Tuning a nanobody against a bacterial short chain dehydrogenase

The target is a bacterial short chain dehydrogenase: MSKAGEKVALITGGSSGIGLATAKKLSALGYTVVISGRDLAKLEEAKKEFPASALLPFLIPADVSEEQQVKQLVEETISKFGRIDLVFAAAGVSMRAPFEESKIDAIEQLMKVNFFGVLYLLHHVLPFLKKTKGSFVAMSSLTGKRGVPEYSIYGASKFAIQGLLDSVRMEVDRDGVHIGVISTGFIDTPLRQRILGGDGKVLDKNPVLPFRLWPLEKCMEVVMKVITKRQRDAIFPGFIRPLLGFDPINFGRMGDRYLKKRFGYQK

The starting nanobody, numbered sequentially, is: QLQLVESGGGLVQAGGSMRLSCAASGFTHGFPMGWHRQAPGKQRELVAKIGSYRSQIDDSVKGRFTISRDNTKNTVYLQMNSLKVEDTAVYYCAAVALEKGEVKDYWGQGTQVTVSS

Folding the sequences together gives this model.
Amino acid sequence: MSKAGEKVALITGGSSGIGLATAKKLSALGYTVVISGRDLAKLEEAKKEFPASALLPFLIPADVSEEQQVKQLVEETISKFGRIDLVFAAAGVSMRAPFEESKIDAIEQLMKVNFFGVLYLLHHVLPFLKKTKGSFVAMSSLTGKRGVPEYSIYGASKFAIQGLLDSVRMEVDRDGVHIGVISTGFIDTPLRQRILGGDGKVLDKNPVLPFRLWPLEKCMEVVMKVITKRQRDAIFPGFIRPLLGFDPINFGRMGDRYLKKRFGYQK
Amino acid sequence: QLQLVESGGGLVQAGGSMRLSCAASGFTHGFPMGWHRQAPGKQRELVAKIGSYRSQIDDSVKGRFTISRDNTKNTVYLQMNSLKVEDTAVYYCAAVALEKGEVKDYWGQGTQVTVSS
């Protein structure tokens, strides 16, 4: 028997970081929450972070880089709840390496997770979001707005997300579907502690960032506004927005000079 | 201001029935609510919880207790039937809220339920 009236949220990358924080906040707003990730044991651990009186999230393990697993994830969610009102795409991997040190198989795998994982999810959920006039919100990055040294592959995947979602937004606006993109700097989460090198392996030591790590809770204020206010696009931290607006005026040359200095590529 | 006010506790004979109520104020609609209990010398344990429409009931009281909700009054009810002496405990209402960016349980003061043999 279907349960009427309760909104359903499906969250990928839901076992940690921004995905888990979002899942908990949506539960407090009365959503039925489905969290997904590759590792069932980590999903079970994440379930324990929900308040004692919260309805427990439903757990569906899935690897977003595998289209059939994403198809199954969506089908299982619909089979259980009959609707999807919100999708939050937070699954992803981070990579930092000079481009020439990046192995092709690592590049391809990053694109499968970061870009195709979002694409597969959008493709399979969109018919259901049309029925509920729901939302699709994806995590991107400031490196998806402007190129940054050593983040060429990661940034490319985030640029691709932005481009995909900007186009689809215009196609589905008339259906009442909300498409949101959230572009952040470096956020202090466990996911940021697991950065891949060019060979696709987790780095032994996290590299020294030339930029500040921002608190998760400040990021979550932006995330929740995008969700609750159905905002089109958000940047965190916000003071970066005007800098991105001015960057193209000199074809990015001043921004290039600044970033080259910060990453040690100046001459 | 977030408030939870429990009512309906007291003394009841084994085999009897009792209904607890919890009125919530200052919470957003649809927030999860629940009942927990703590018997003397024991840890607080979940009894039942409810979102807007879905509920979850602990196996130890399934078939005897039911939880329901009046969303227009933000009030949750725990109907307790076929009461046993081991149901004797302080029963706490709880609600989940998002406050200052944190998601956590808020607790009522508790109401005593005593089941006599």

All structures and binding outcomes here are predictions, with no measurements behind them.

Round one mutates the nanobody from G to F at position 30 in CDR1 and from A to V at position 94 in CDR3. The originals graze target G30 and S53, respectively. Judged against the starting design, our reference, the variant's predicted hold is far looser. It has no reliable pose, so any explanation is tentative, but these sites may lack room.

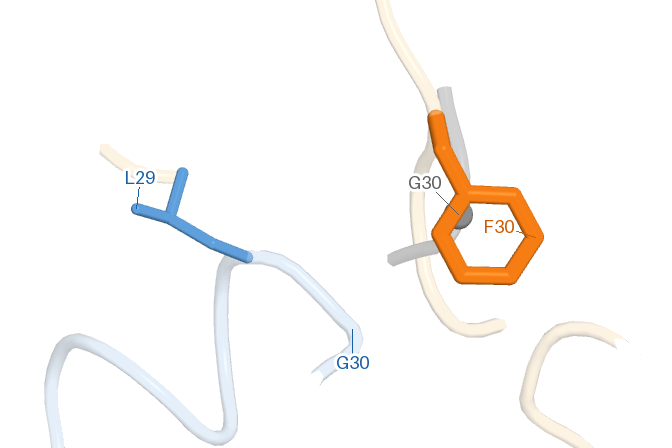
G to F at position 30, with the old residue gray, the new one orange, and target L29 and G30 blue. These views use one predicted model apiece and draw its polar contacts as dashes; a bond that most other predictions lack is treated as absent in the text.

Round two changes CDR2: R to L at position 54 and I to Y at position 57. The arginine forms a salt bridge with target E6, hydrogen bonds to T32 and lies against L55, while the isoleucine has no lasting contact. From what the model says, the pair likely diminishes binding greatly. No clear pose emerges, plausibly because leucine offers neither charge nor a side-chain hydrogen bond.

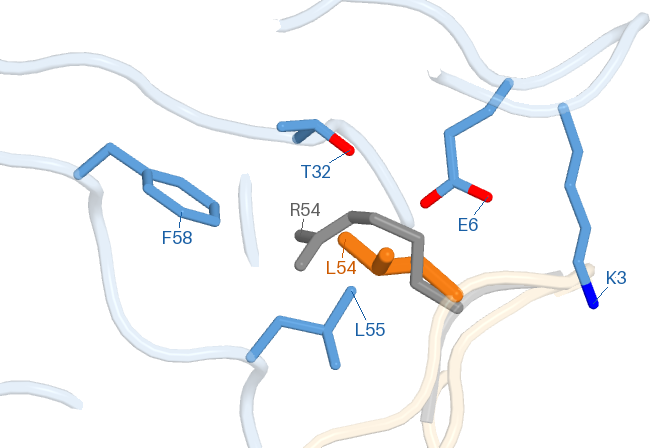
R to L at position 54, near target E6, T32 and L55.

Round three combines R to L at position 54 with T to N at position 28 and G to N at position 30, where CDR1 brushes target L29 and G30. The prediction marks this variant as affinity-lowering. Its placement is uncertain, and losing the salt bridge to target E6 is again a suspect.

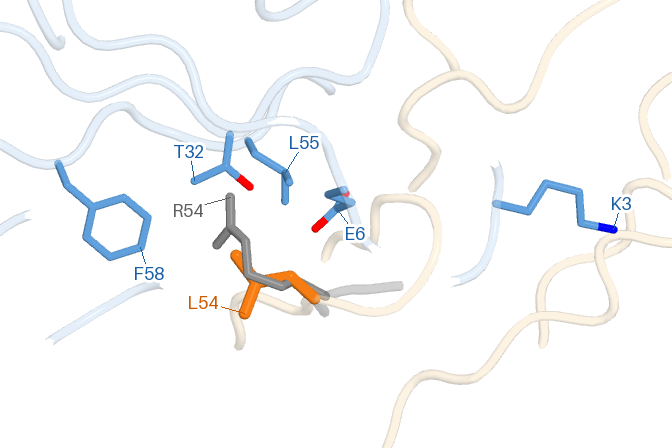
R to L at position 54, with target K3, E6 and T32.

Round four makes G to Y at position 34 in CDR1 and K to I at position 49 in CDR2. The glycine skims target S53. The lysine hydrogen bonds to the backbone of target A52 and A54 and rests along S53 to L55. In the computation, the pair appears to compromise binding severely. No dependable pose is found; added bulk, lost hydrogen bonds or both could be responsible.

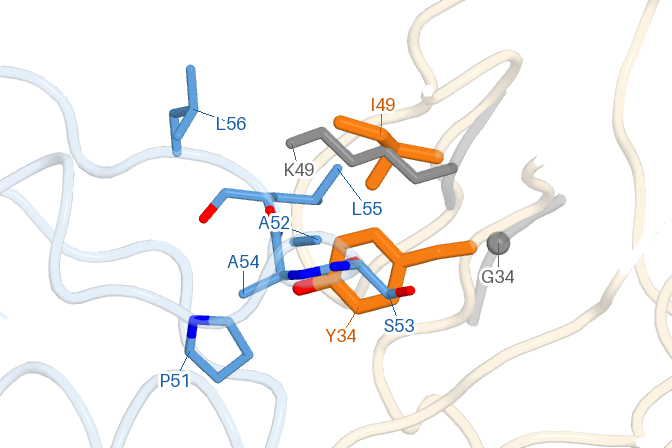
K to I at position 49 and G to Y at position 34, overlaid on the reference pose by target P51 to L56.

Round five tries G to N at position 30, beside target G30, and L to Q at position 98, where CDR3 leans on target K25. Compared with the reference, this is predicted to enhance affinity, and the variant becomes the reference. The glutamine keeps the packing and adds a hydrogen bond to target K25, while the asparagine lightly meets target A28, L29 and G30. Either could contribute.

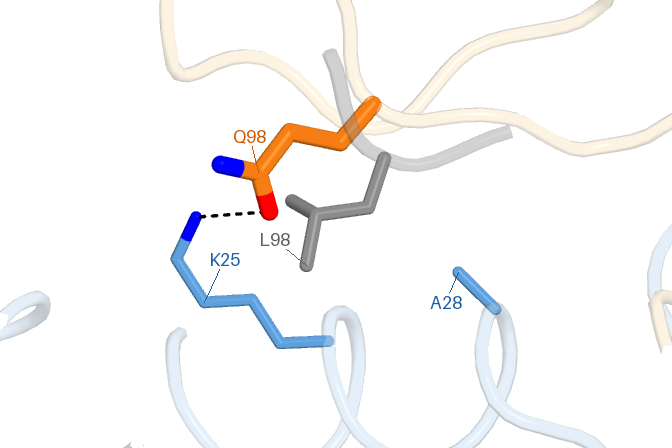
L to Q at position 98, beside target K25 and A28.

Round six brings N to Y at position 30, P to K at position 32 and K to L at position 104. The CDR1 proline sits against target S27, A28 and A54, the asparagine has only its light contacts, and the CDR3 lysine grazes target P51. Against the reference, the modelled hold is much looser. No pose is convincing, perhaps because a long, charged lysine suits the proline's largely nonpolar site poorly.

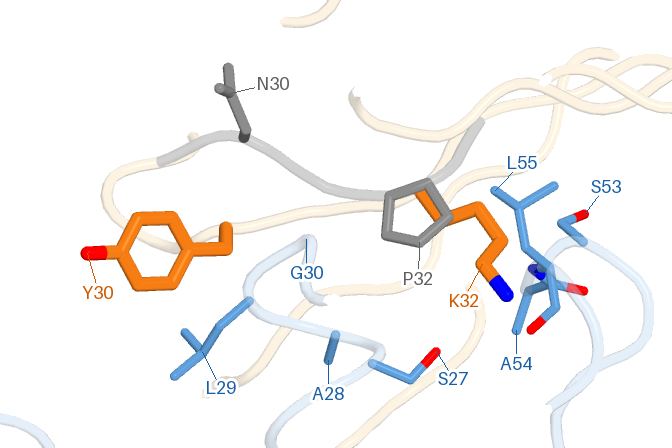
P to K at position 32 and N to Y at position 30, overlaid on the reference pose by target S27 to G30 and A54.

Round seven makes Q to L at position 98 and V to I at position 103 in CDR3. The glutamine bonds to target K25, and the valine touches target K24, K25 and P51. The model says the pair likely enhances binding, so both join N30 in the reference. The leucine gives up the hydrogen bond but reaches target L29, and the isoleucine adds target A28, suggesting that fuller hydrophobic coverage of this helix pays. Elsewhere, binder R54 gains target F81 and binder Q56 bonds to the target L56 backbone, while binder D105 loses contacts.

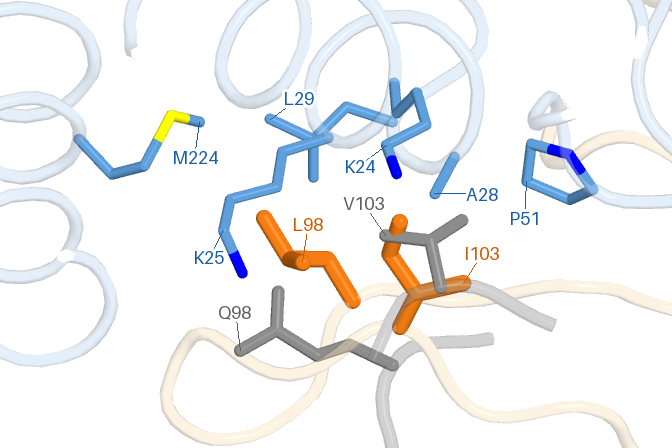
V to I at position 103 and Q to L at position 98, with target K24, K25, A28, L29 and P51.

Round eight tests S to R at position 52 in CDR2 and E to L at position 99 in CDR3. The serine touches target E6 and bonds to it through its own backbone; the glutamate has no stable partner. The variant is predicted to be affinity-preserving, and the reference stays. Contacts are unchanged, as fits a bond that needs no particular side chain.

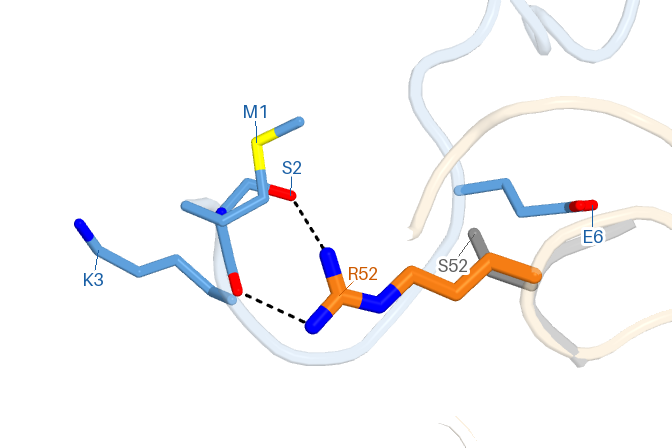
S to R at position 52, near target K3 and E6.

Round nine makes I to V at position 50 in CDR2 and V to Y at position 96 in CDR3. The isoleucine skims target L55, while V96 of the binder nestles among target A28, P51, S53 and A54. As modelled, the pair appears to compromise binding badly. There is no trustworthy pose, and tyrosine is probably too large for the valine's niche.

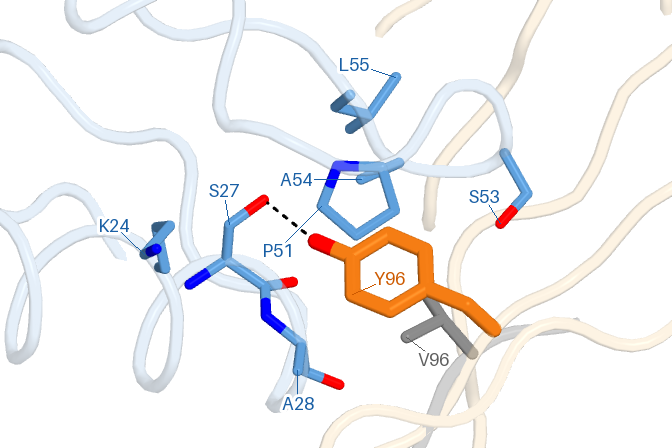
V to Y at position 96, among target A28, P51, S53 and A54.

Round ten pairs S to R at position 52 with R to L at position 54. Both originals engage target E6, and the arginine also meets target T32 and F81. Compared with the reference, this is predicted to reduce affinity sharply, and no firm pose results. Since round eight tolerates arginine at 52, the loss of binder R54 is the likely cause, and a nearby positive charge does not seem to replace it.

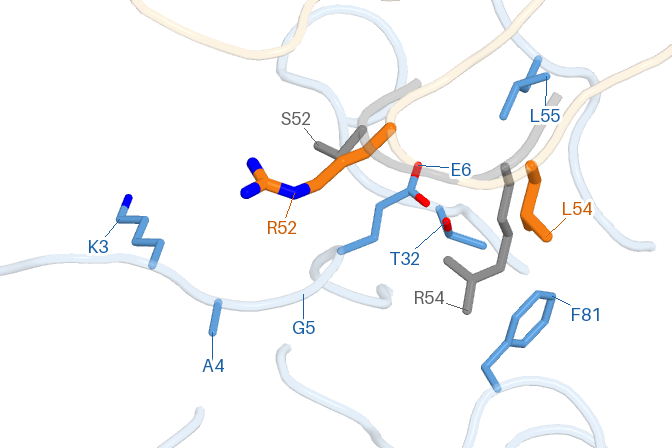
R to L at position 54 and S to R at position 52, with target E6, T32 and F81.

Round eleven couples S to R at position 52, next to target E6, with V to A at position 96, in the niche by target A28 and P51. Judged against the reference, the computed hold is looser. Alanine only just reaches the valine's partners, and binder H36 loses its hydrogen bond to target S53. Alanine probably underfills the space that tyrosine seems to overfill.

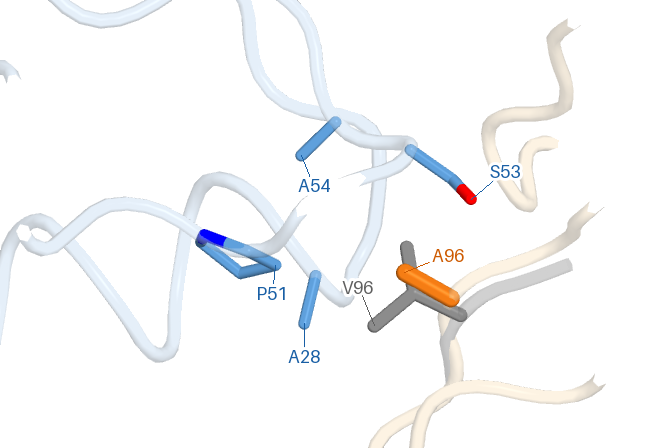
V to A at position 96, among target A28, P51, S53 and A54.

Round twelve makes P to F at position 32 and A to L at position 94. The proline rests on target A28, G30 and A54, and the alanine brushes target S53. According to the model, this likely diminishes binding greatly. The variant finds no settled pose. Crowding would fit, since every variant enlarging either residue fares poorly, though neither is changed alone.

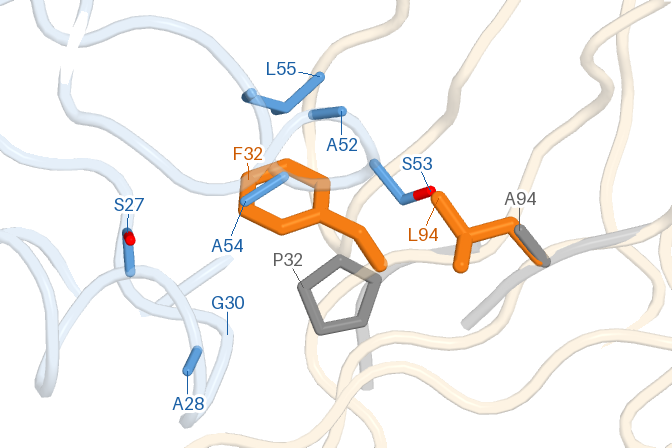
P to F at position 32 and A to L at position 94, overlaid on the reference pose by target A28, S53 and A54.

Round thirteen introduces F to N at position 31 in CDR1, with S to R at position 52 and Y to R at position 53 in CDR2. The phenylalanine has no persistent contact, the serine meets target E6, and the tyrosine lies on target G5. The prediction labels the variant affinity-enhancing, and all three enter the reference. Binder R52 now touches target G5 and bonds to its backbone, R53 grazes target A4 and E6, and N31 stays unengaged. Extra positive charge near target E6 may help, but no single mutation can take the credit.

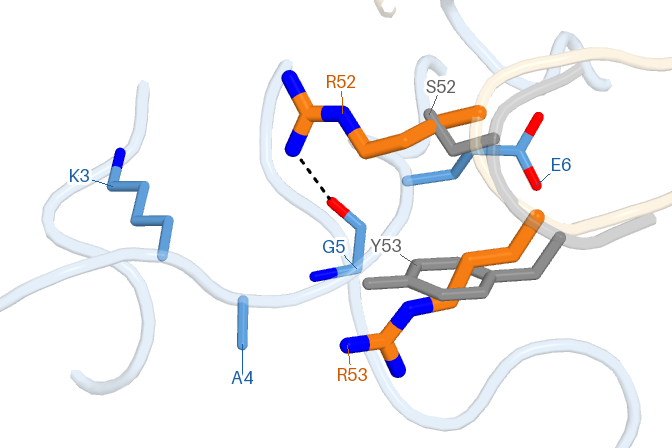
Y to R at position 53 and S to R at position 52, beside target K3 to E6.

Round fourteen tries K to L at position 49 and I to L at position 50. The lysine bonds to the backbone of target A52 and A54, and the isoleucine skims target L55. In the calculation the pair appears neutral, so the reference stands. Binder L49 loses those bonds but still covers target S53 and L55, while binder H36 and R52 switch partners. The lysine's bonds thus look dispensable here, shifting suspicion in round four toward the tyrosine.

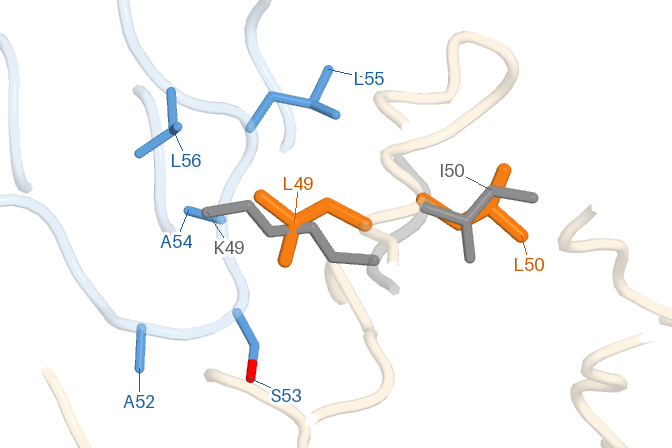
K to L at position 49 and I to L at position 50, along target A52 to L56.

Round fifteen changes CDR3: A to T at position 97, E to I at position 99 and D to E at position 105. The alanine grazes target A28, the aspartate grazes target P51, and position 99 has no regular partner. This is predicted to preserve affinity, and the reference is kept. Binder E105 adds hydrogen bonds to target S53, possibly only repaying the cost of shedding water.

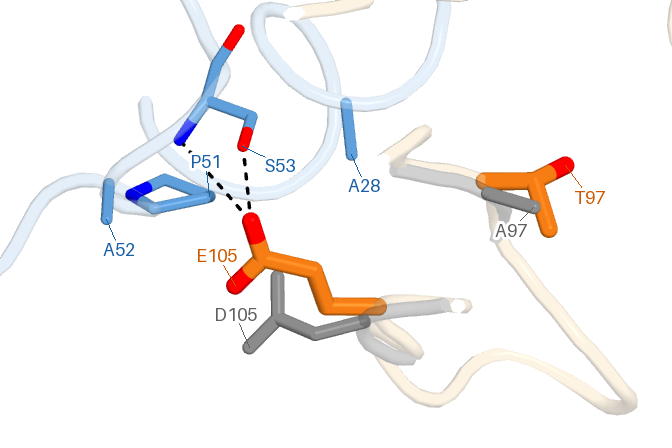
D to E at position 105 and A to T at position 97, with target A28, P51 and S53.

Round sixteen makes R to H at position 53, Q to V at position 56 and I to Q at position 103. The arginine brushes target A4 and E6, the CDR2 glutamine holds target L55 and the L56 backbone, and the isoleucine covers target K24, K25, A28 and P51. Against the reference, the expected hold is far looser. No credible pose remains, perhaps reflecting a lost hydrogen bond at 56 and poorer hydrophobic packing at 103.

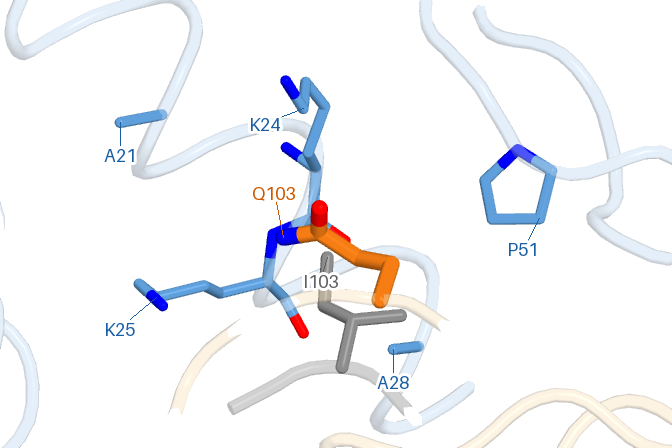
I to Q at position 103, with target K24, K25, A28 and P51.

Round seventeen tests N to D at position 30, which lightly meets target L29 and G30, and I to Y at position 57, which has no consistent contact. The model says this likely has no effect on binding, and the reference stays. Binder D30 forms a backbone-to-backbone bond with target G30, and binder R52 trades partners. The tyrosine remains unengaged, further implicating position 54 in round two.

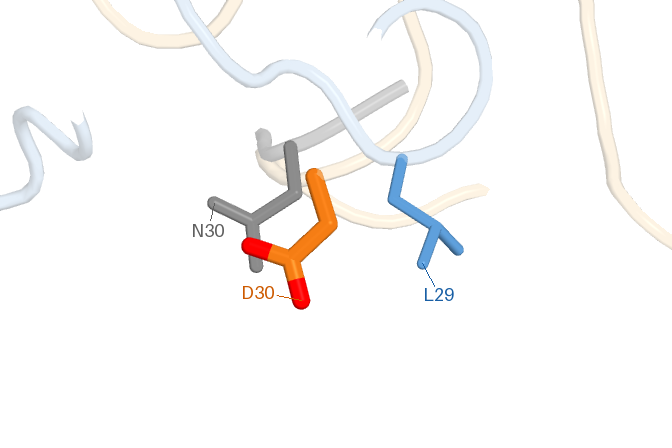
N to D at position 30, beside target L29.

The best design comes from round thirteen, carries N30, N31, R52, R53 and I103, and is predicted to bind far better than the start: QLQLVESGGGLVQAGGSMRLSCAASGFTHNNPMGWHRQAPGKQRELVAKIGRRRSQIDDSVKGRFTISRDNTKNTVYLQMNSLKVEDTAVYYCAAVALEKGEIKDYWGQGTQVTVSS

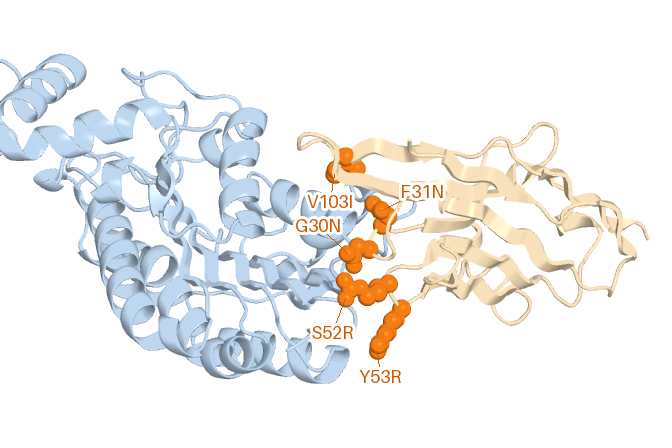
The final complex, with the target pale blue, the binder pale orange and side chains that differ from the start as orange spheres.

The predictions favor a binder with arginine at 54 to pair with target E6 and T32, and they welcome arginines at 52 and 53 together with asparagine at 31. Against the target helix from K24 to L29 and the neighboring loop, they favor well-fitted nonpolar side chains: proline at 32, valine at 96, leucine at 98 and isoleucine at 103. Binder H36, K49 and Q56 supply hydrogen bonds to the target loop from A52 to L56, although leucine can serve at 49. Positions 57 and 99 look permissive. The changes to avoid appear to be removing the arginine at 54, resizing 96 and, less certainly, making 103 polar, placing an aromatic ring at 30 or adding bulk at 32, 34 or 94.